# Side-chain changes in a minibinder against a bacterial SDR family oxidoreductase

The target, a bacterial SDR family oxidoreductase: MCTYVHSGPSSEENGCDSGRDYRLTKGLATELAEYGVRVNAVAPGIIETPLTAPITGNPEWNRAYAERTALGRWAHADEMAGPIVFLASDASSYLTATVIHVDAGWTAIDGRYRPPVA

The starting design, a 93-residue minibinder: SRRRRVVQELIAAAESLVYIVKELLEEYKDKMSDKEVREKREAIKEYGEEIMSLGRKMENTGDKEEFRKYIKRIVSVMAALARTIAEIIRLAQ

Co-folded model of the target and the binder:
Amino acid sequence: MCTYVHSGPSSEENGCDSGRDYRLTKGLATELAEYGVRVNAVAPGIIETPLTAPITGNPEWNRAYAERTALGRWAHADEMAGPIVFLASDASSYLTATVIHVDAGWTAIDGRYRPPVA
Amino acid sequence: SRRRRVVQELIAAAESLVYIVKELLEEYKDKMSDKEVREKREAIKEYGEEIMSLGRKMENTGDKEEFRKYIKRIVSVMAALARTIAEIIRLAQ
């Protein structure tokens, strides 16, 4: 079993798009299938970490990023662990070549959705 | 080449797991004993070193059966990293 994880939100900001991430996951999954290896990925949204602390430490930026998610908040890092363990376990035995977005709806909102103005 | 691309992608995936486990350990270290933290840091360091060593071996071997063995080993290391994530979460409860 092999779990691939993207760092950061799926966006142009990272120089990658979701189509490329799916293609990389699918390519590795097809290459490793002959070895009996499943390949899936977790695509995180916005996570509170030491690397993102400058953003979360700024109240205006903290809120702006949180409001881009459907859940209205940043993730704690441990909220990525459940999906990773699931993909590493036999509970996901028929999953390969897939990307699980753990992003509080970030990609669903993707700039086309305009939440109500306060 | 295809083989080289597969190795690069697999190593990148394994390194992202190492990064995640390190972040979780530092986030939750105050929920664990100093001994547990030290032991997990050392294990994660050893896994990271093994990943890099396996990557070099996979790039350098021309033998298909050795290549298969190395792939199975790195996937085993990644499974161990996933189990370490589960342990950190349980201890943080």

The binder met the target through its helices 1 and 3. At one end of the site, they lay against a target helix bearing Leu24, Leu28, Glu31, Leu32 and Tyr35. In the middle they covered the target's N-terminal strand, Cys2 to Val5. At the other end, binder Ile85 and Ile89 rested on the target helix around Ala81, and binder Tyr28 hydrogen-bonded to target His76.

All structures and effects on binding described here were computed from a model's view of the interface, and none was measured. Each mutant was made from the best design so far, called the current lead, and compared with it. Changes always refer to binder residues.

## Ala13→Leu/Glu27→Tyr

Ala13→Leu/Glu27→Tyr, both in helix 1, was predicted to leave binding about the same. Leu13 kept alanine's contact with target Tyr4 and also reached Leu28. Tyr27 packed against and hydrogen-bonded to target His76, whereas the glutamate had no steady partner. The added contacts brought no evident benefit, and the starting design remained the current lead.

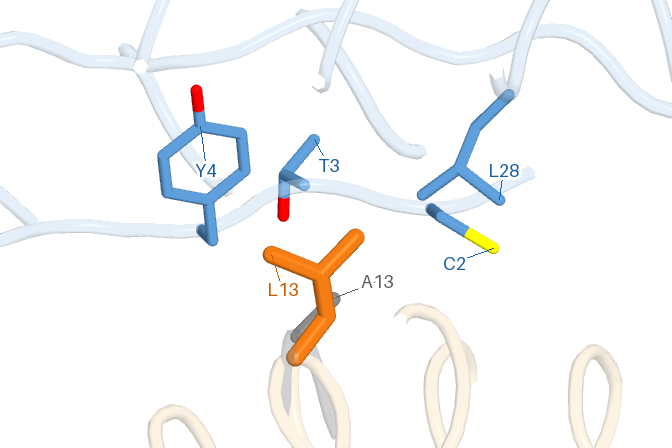
Ala13→Leu, with the old side chain in gray, the new one in orange, and target Cys2, Thr3, Tyr4 and Leu28 in blue. Dashes in these pictures mark polar contacts in a single prediction; the text goes by what most predictions agree on, which may be fewer bonds.

## Leu10→Ile/Lys72→Ala

Leu10→Ile/Lys72→Ala was predicted to weaken binding, and the mutant could not be placed reliably on the target. In helix 1, Leu10 had only grazed target Cys2, Leu28 and Leu32. In helix 3, Lys72 had lain against target Tyr35 and hydrogen-bonded to its backbone. Alanine's side chain cannot make that bond, a plausible cost, though the branched isoleucine may also have fitted poorly. Neither change was kept.

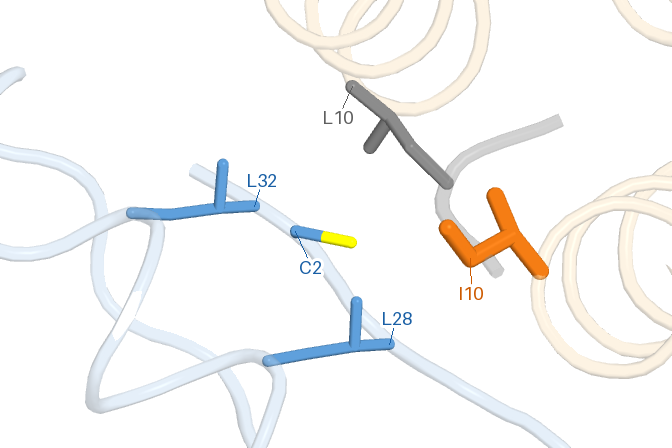
Leu10→Ile beside target Cys2, Leu28 and Leu32.

## Glu9→Arg/Ser16→Met

Predicted binding hardly moved with Glu9→Arg/Ser16→Met in helix 1. Position 9 left target Leu24 and Leu28 for a salt bridge with Asp21, while Met16 gave up serine's hydrogen bond to the backbone of target Val5. The binder shifted, gaining contacts with target Pro50, Met80 and Ile84 but losing some with Glu31 and Tyr35. Gains and losses may have cancelled, and the current lead stayed.

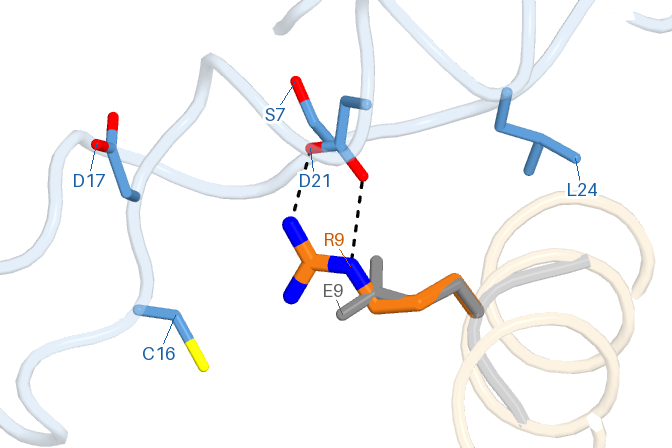
Glu9→Arg near target Asp17, Asp21 and Leu24, with the old binder laid onto the new pose.

## Ile89→Phe

Ile89→Phe, near the end of helix 3, was predicted to strengthen binding. Isoleucine had touched target Ala81, whereas the larger ring spread across Ala77, Met80 and Ile84, probably covering this hydrophobic patch better. Elsewhere, binder Glu27 gained hydrogen bonds to target Thr49 and the Leu51 backbone, although binder Glu9 lost touch with target Leu28. Part of the benefit may therefore have been indirect. This mutant became the current lead.

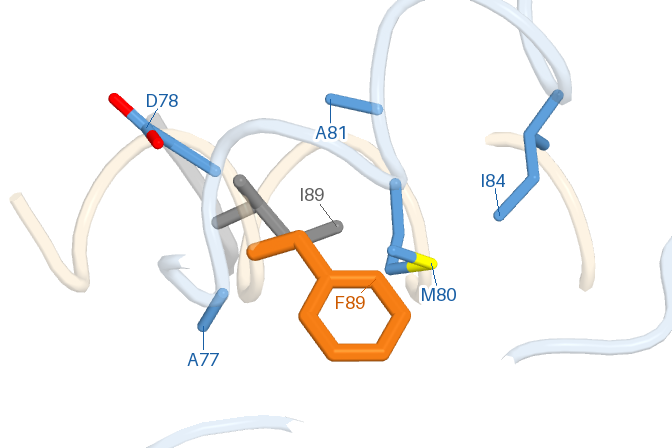
Ile89→Phe among target Ala77, Met80, Ala81 and Ile84, with the old binder overlaid on the new pose.

## Lys72→Tyr

Lys72→Tyr made no appreciable difference to predicted binding. Tyrosine preserved the hydrogen bond to the backbone of target Tyr35 and added packing against Tyr35 and Val37, while binder Arg2 gained a salt bridge to target Glu34. Either hydrogen-bond donor seemed adequate here, and lysine was retained.

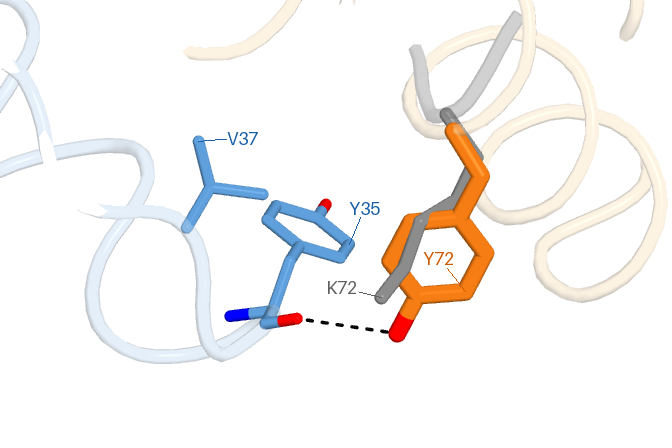
Lys72→Tyr next to target Tyr35 and Val37.

## Glu9→Met/Phe89→Gly

Glu9→Met/Phe89→Gly was predicted to weaken binding and was dropped. Met9 touched target Leu28 as well as Leu24, but glycine had nothing to offer target Ala77, Met80 and Ile84. The binder moved, and its Glu27 lost hold of target Thr49 and Leu51. Removing the ring was the likelier cause, although this pair did not isolate it.

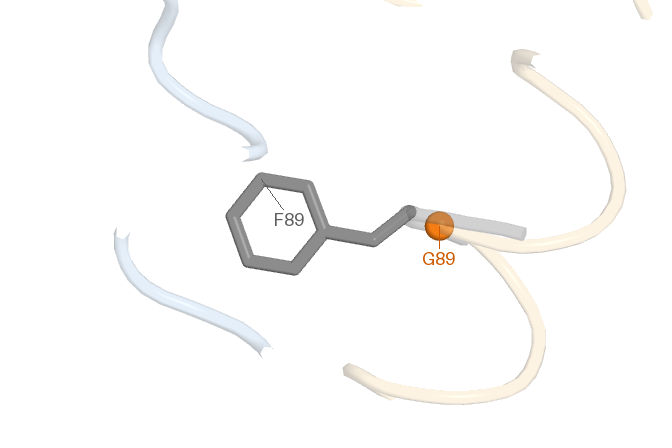
Phe89→Gly, with the old binder laid onto the new pose and no target residue near enough to draw.

## Phe67→Leu/Phe89→Leu

With Phe67→Leu/Phe89→Leu in helix 3, binding was predicted to stay much as it was. Leu67 only brushed target Tyr35, against which the ring had rested. Leu89 still covered target Ala77 and Met80, exchanging Ile84 for Ala81. This suggested that position 89 needed a suitably shaped hydrophobic group, not necessarily an aromatic one. The current lead kept both phenylalanines.

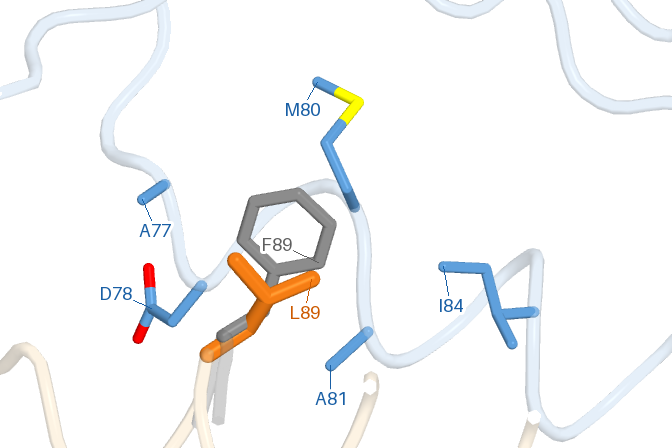
Phe89→Leu facing target Ala77, Met80, Ala81 and Ile84.

## Phe67→Tyr/Met78→Ile

The helix 3 changes Phe67→Tyr/Met78→Ile left predicted binding essentially unaltered. Position 67 still lay against target Tyr35, and position 78 against target Cys2. These conservative replacements apparently did the same jobs as the originals, and they were not carried forward.

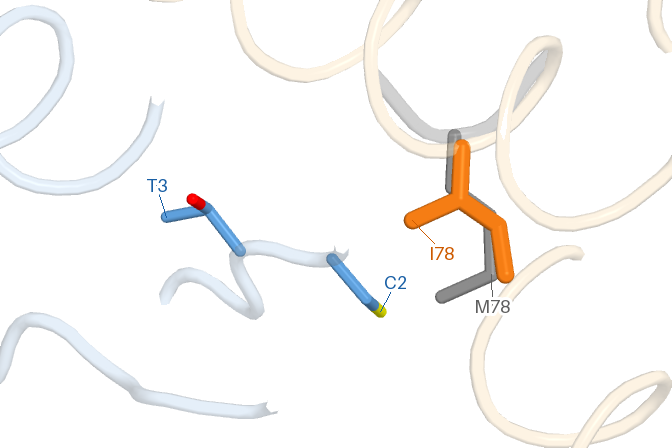
Met78→Ile beside target Cys2 and Thr3.

## Ala12→Glu/Glu27→Gln

Ala12→Glu/Glu27→Gln, in helix 1, was predicted to strengthen binding greatly. Ala12 had lacked a steady partner, but glutamate formed a salt bridge with target Arg20. Gln27 kept the hydrogen bonds to target Thr49 and the Leu51 backbone and stayed against Pro50. A neutral amide is cheaper to bury than a carboxylate, which may have suited this partly hydrophobic loop. Either change could have driven the gain, and both entered the current lead.

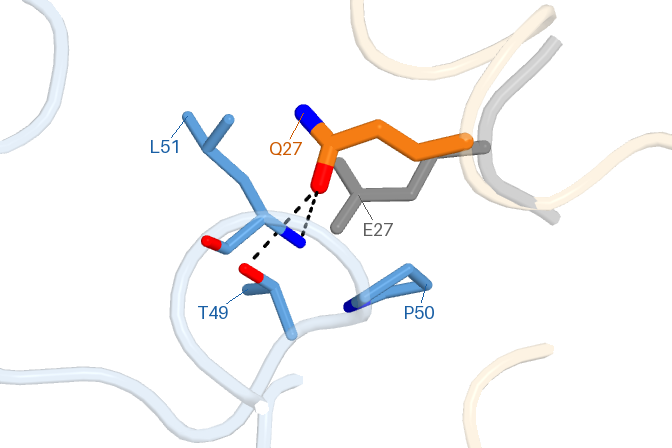
Glu27→Gln against target Thr49, Pro50 and Leu51.

## Glu12→Gln/Phe67→Leu

Weaker binding was predicted for Glu12→Gln/Phe67→Leu. Without its charge, position 12 lost the salt bridge to target Arg20, and Leu67 again made only glancing contact with target Tyr35. Because Phe67→Leu had been tolerated in an earlier pair, suspicion fell mainly on the lost charge. The mutant was set aside.

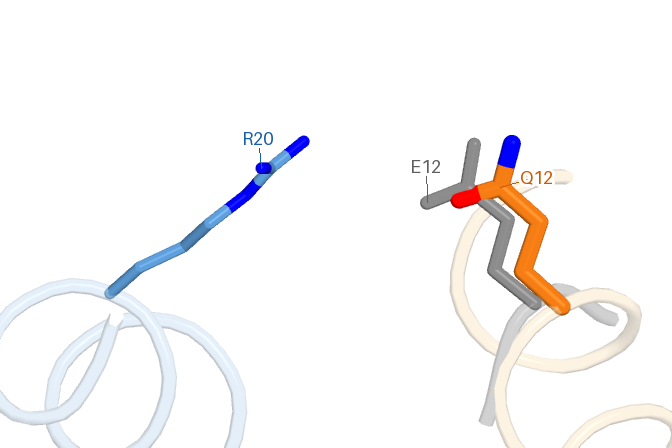
Glu12→Gln near target Arg20.

## Gln27→Tyr/Ala86→Trp

Gln27→Tyr/Ala86→Trp was predicted to weaken binding severely. Tyr27 abandoned the target's Thr49 to Leu51 loop for Ala77. In helix 3, Ala86 had nestled against target Ala81 and Ile84, whereas tryptophan lay on Val85. The binder shifted, and its Phe89 lost target Ile84. Both the lost loop bonds and crowding at position 86 could have contributed, and neither change was kept.

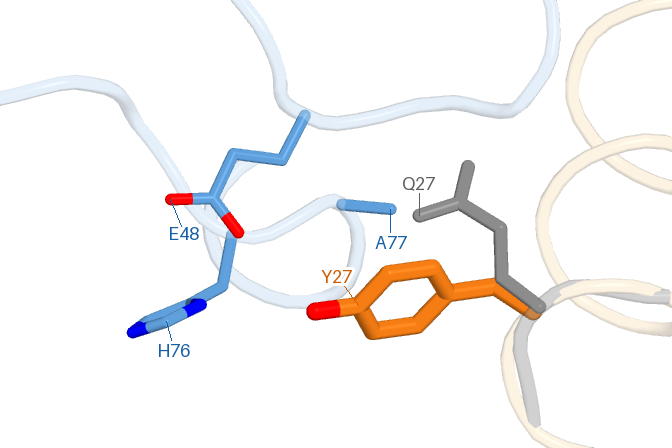
Gln27→Tyr near target Glu48, His76 and Ala77, with the old binder superposed on the new pose.

## Phe89→Asn

On its own, Phe89→Asn was predicted to weaken binding. The small polar residue touched only target Ala81, giving up Ala77, Met80, Ile84 and a main-chain hydrogen bond with Asp78. As the binder moved, its Gln27 traded target Thr49, Pro50 and Leu51 for the Glu48 backbone. Hydrophobic bulk at position 89 thus seemed to help seat the whole binder, and Phe89 stayed.

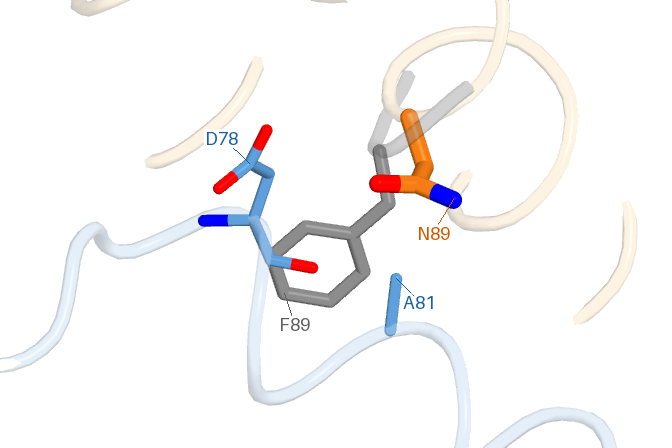
Phe89→Asn beside target Asp78 and Ala81, with the old binder laid onto the new pose.

## Arg2→Ile/Ile71→Phe

A large loss of binding was predicted for Arg2→Ile/Ile71→Phe, and no trustworthy arrangement of the complex emerged. Arg2, at the start of helix 1, had lain against target Glu31, and Ile71 in helix 3 against target Leu32 and Tyr35. Losing a favorable charge or forcing in a ring might have been responsible, but there were no new contacts to judge by. The mutant was discarded.

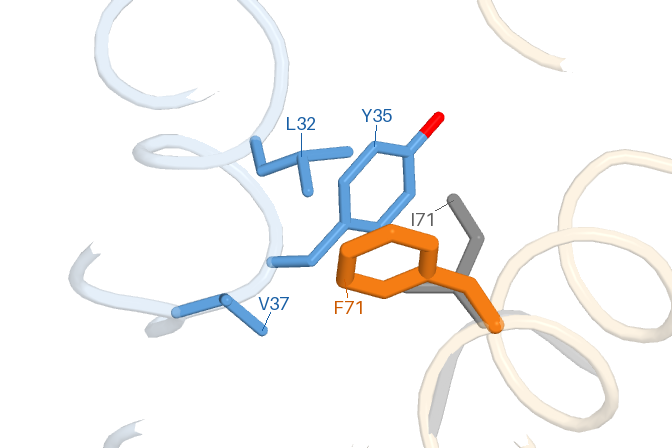
Ile71→Phe near target Leu32, Tyr35 and Val37, with the mutant laid onto the earlier design's pose.

## Ala86→Gly

Ala86→Gly was predicted to weaken binding sharply. Deleting a single methyl group removed the packing against target Ala81 and Ile84. Binder Phe89 also lost target Ile84, binder Arg90 lost target Ala81, and binder Gln27 lost its bond to target Leu51. The alanine, which was retained, probably filled a tight space, and glycine may also have loosened the helix.

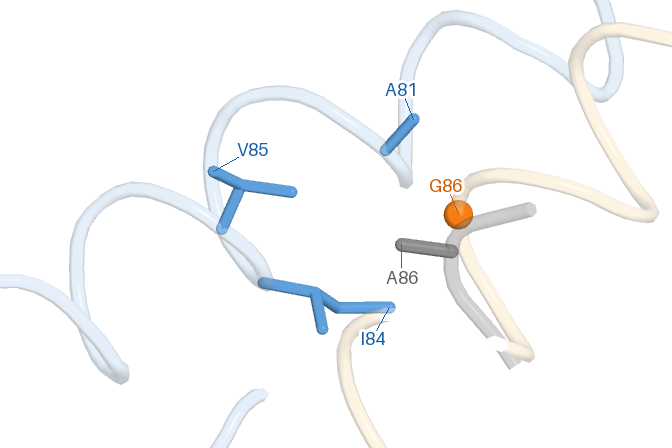
Ala86→Gly opposite target Ala81, Ile84 and Val85.

## Ile71→Met/Ala82→Phe

The helix 3 pair Ile71→Met/Ala82→Phe was predicted to weaken binding greatly, leaving the binder without a dependable placement. Ala82 had only skimmed target Ile84, but a light contact need not mean there is room for a ring. Flexible methionine may also have replaced Ile71 poorly against target Leu32 and Tyr35. The effects could not be separated, and the current lead stood.

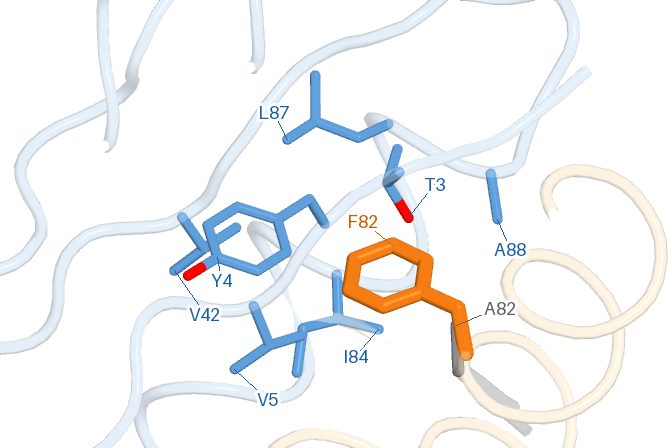
Ala82→Phe amid target Tyr4, Val5, Val42, Ile84 and Leu87.

## Arg2→Trp/Tyr28→Phe

Much weaker binding was predicted for Arg2→Trp/Tyr28→Phe in helix 1, and it was not kept. Trp2 still touched target Glu31, and Phe28 added target Thr49 and Ala77 to its Pro50 contact, while binder Phe67 lost target Tyr35. These contacts did not explain so large a drop, though the missing charge or hydroxyl may have mattered.

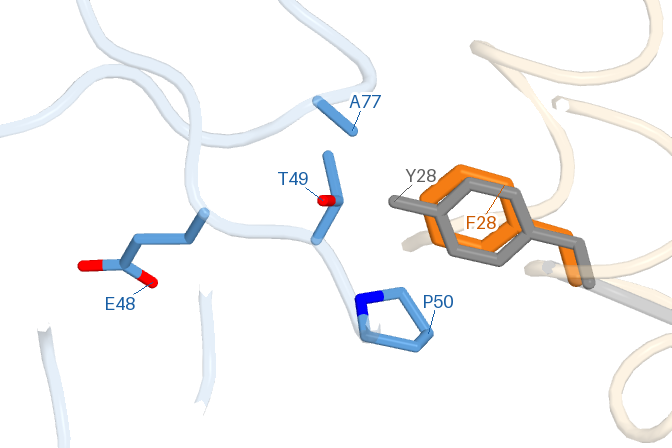
Tyr28→Phe beside target Glu48, Thr49, Pro50 and Ala77.

## Leu17→Asn/Ala92→Gly

Leu17→Asn/Ala92→Gly was predicted to strengthen binding. In helix 1, Leu17 had scarcely reached target Tyr4, whereas asparagine packed against it and hydrogen-bonded to the backbone of Thr3 and Val5. An amide can both donate and accept hydrogen bonds, which suits an exposed strand edge. Binder Ser16 also regained its bond to target Val5, although the salt bridge from binder Glu12 to target Arg20 disappeared. At the end of helix 3, Gly92 largely let go of target Ala77. The strand bonds were the likelier source of the gain, but were not tested alone. Both changes joined the current lead.

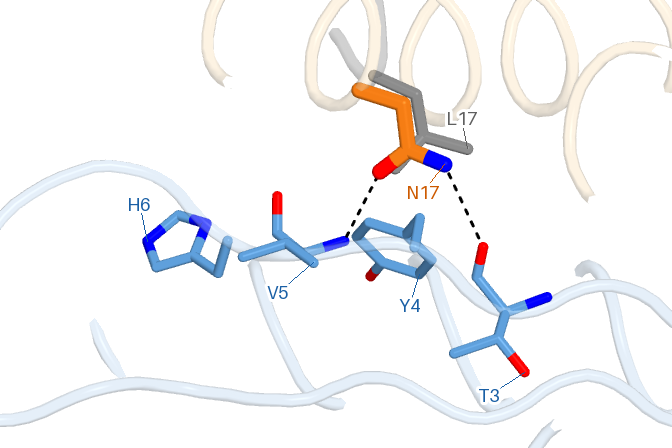
Leu17→Asn along target Thr3, Tyr4, Val5 and His6.

## Glu9→Gln/Leu10→Phe

Glu9→Gln/Leu10→Phe was predicted to weaken binding. Gln9 kept the contacts with target Leu24 and Leu28, and Phe10 reached target Leu32 as well as Leu28, but binder Val75 lost target Cys2. The ring may have disturbed neighboring packing, though the contacts gave no clear answer. Neither change was adopted.

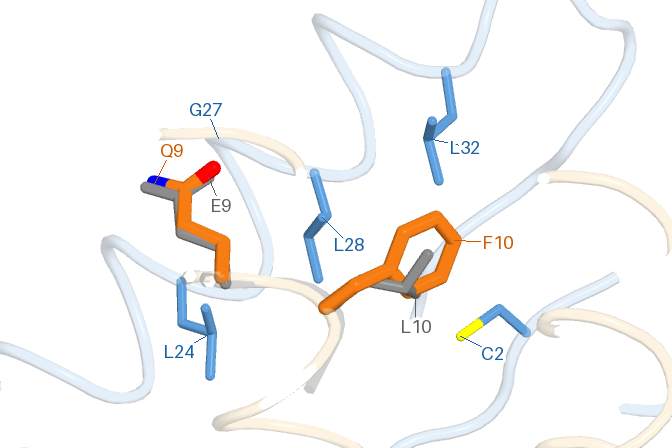
Glu9→Gln/Leu10→Phe near target Cys2, Leu24, Leu28 and Leu32.

## The final design

The best design overall carried Ala12→Glu/Leu17→Asn/Glu27→Gln/Ile89→Phe/Ala92→Gly. It had a confidently modelled interface and was predicted to bind far better than the starting design.

Its sequence: SRRRRVVQELIEAAESNVYIVKELLEQYKDKMSDKEVREKREAIKEYGEEIMSLGRKMENTGDKEEFRKYIKRIVSVMAALARTIAEIFRLGQ

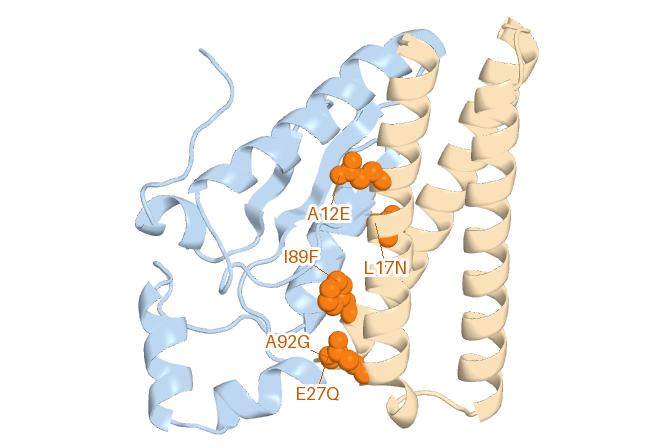
The whole final complex, with the target in pale blue, the binder in pale orange and the side chains that differ from the start as orange spheres.

## What this target wants from a binder

Against the target's hydrophobic patch of Ala77, Met80, Ala81 and Ile84, the predictions favored phenylalanine at binder position 89, with leucine apparently tolerated, and alanine at 86. These were the firmest lessons, because single changes supported phenylalanine and alanine.

Where the target exposed its backbone, the predictions favored neutral amides: binder Asn17 against the N-terminal strand and binder Gln27 against the Thr49 to Leu51 loop. They also favored glutamate at binder position 12, although its salt bridge did not persist. Each of these preferences came from paired changes.

Around target Glu31, Leu32 and Tyr35, the predictions favored keeping binder Arg2, Ile71 and a hydrogen-bond donor such as lysine or tyrosine at 72.

The clearest things to avoid in the binder were glycine at 86 and a small or polar residue at 89. New aromatic rings at 2, 10, 71, 82 or 86 also deserved caution, since each appeared, alongside another change, in a mutant predicted to bind more weakly.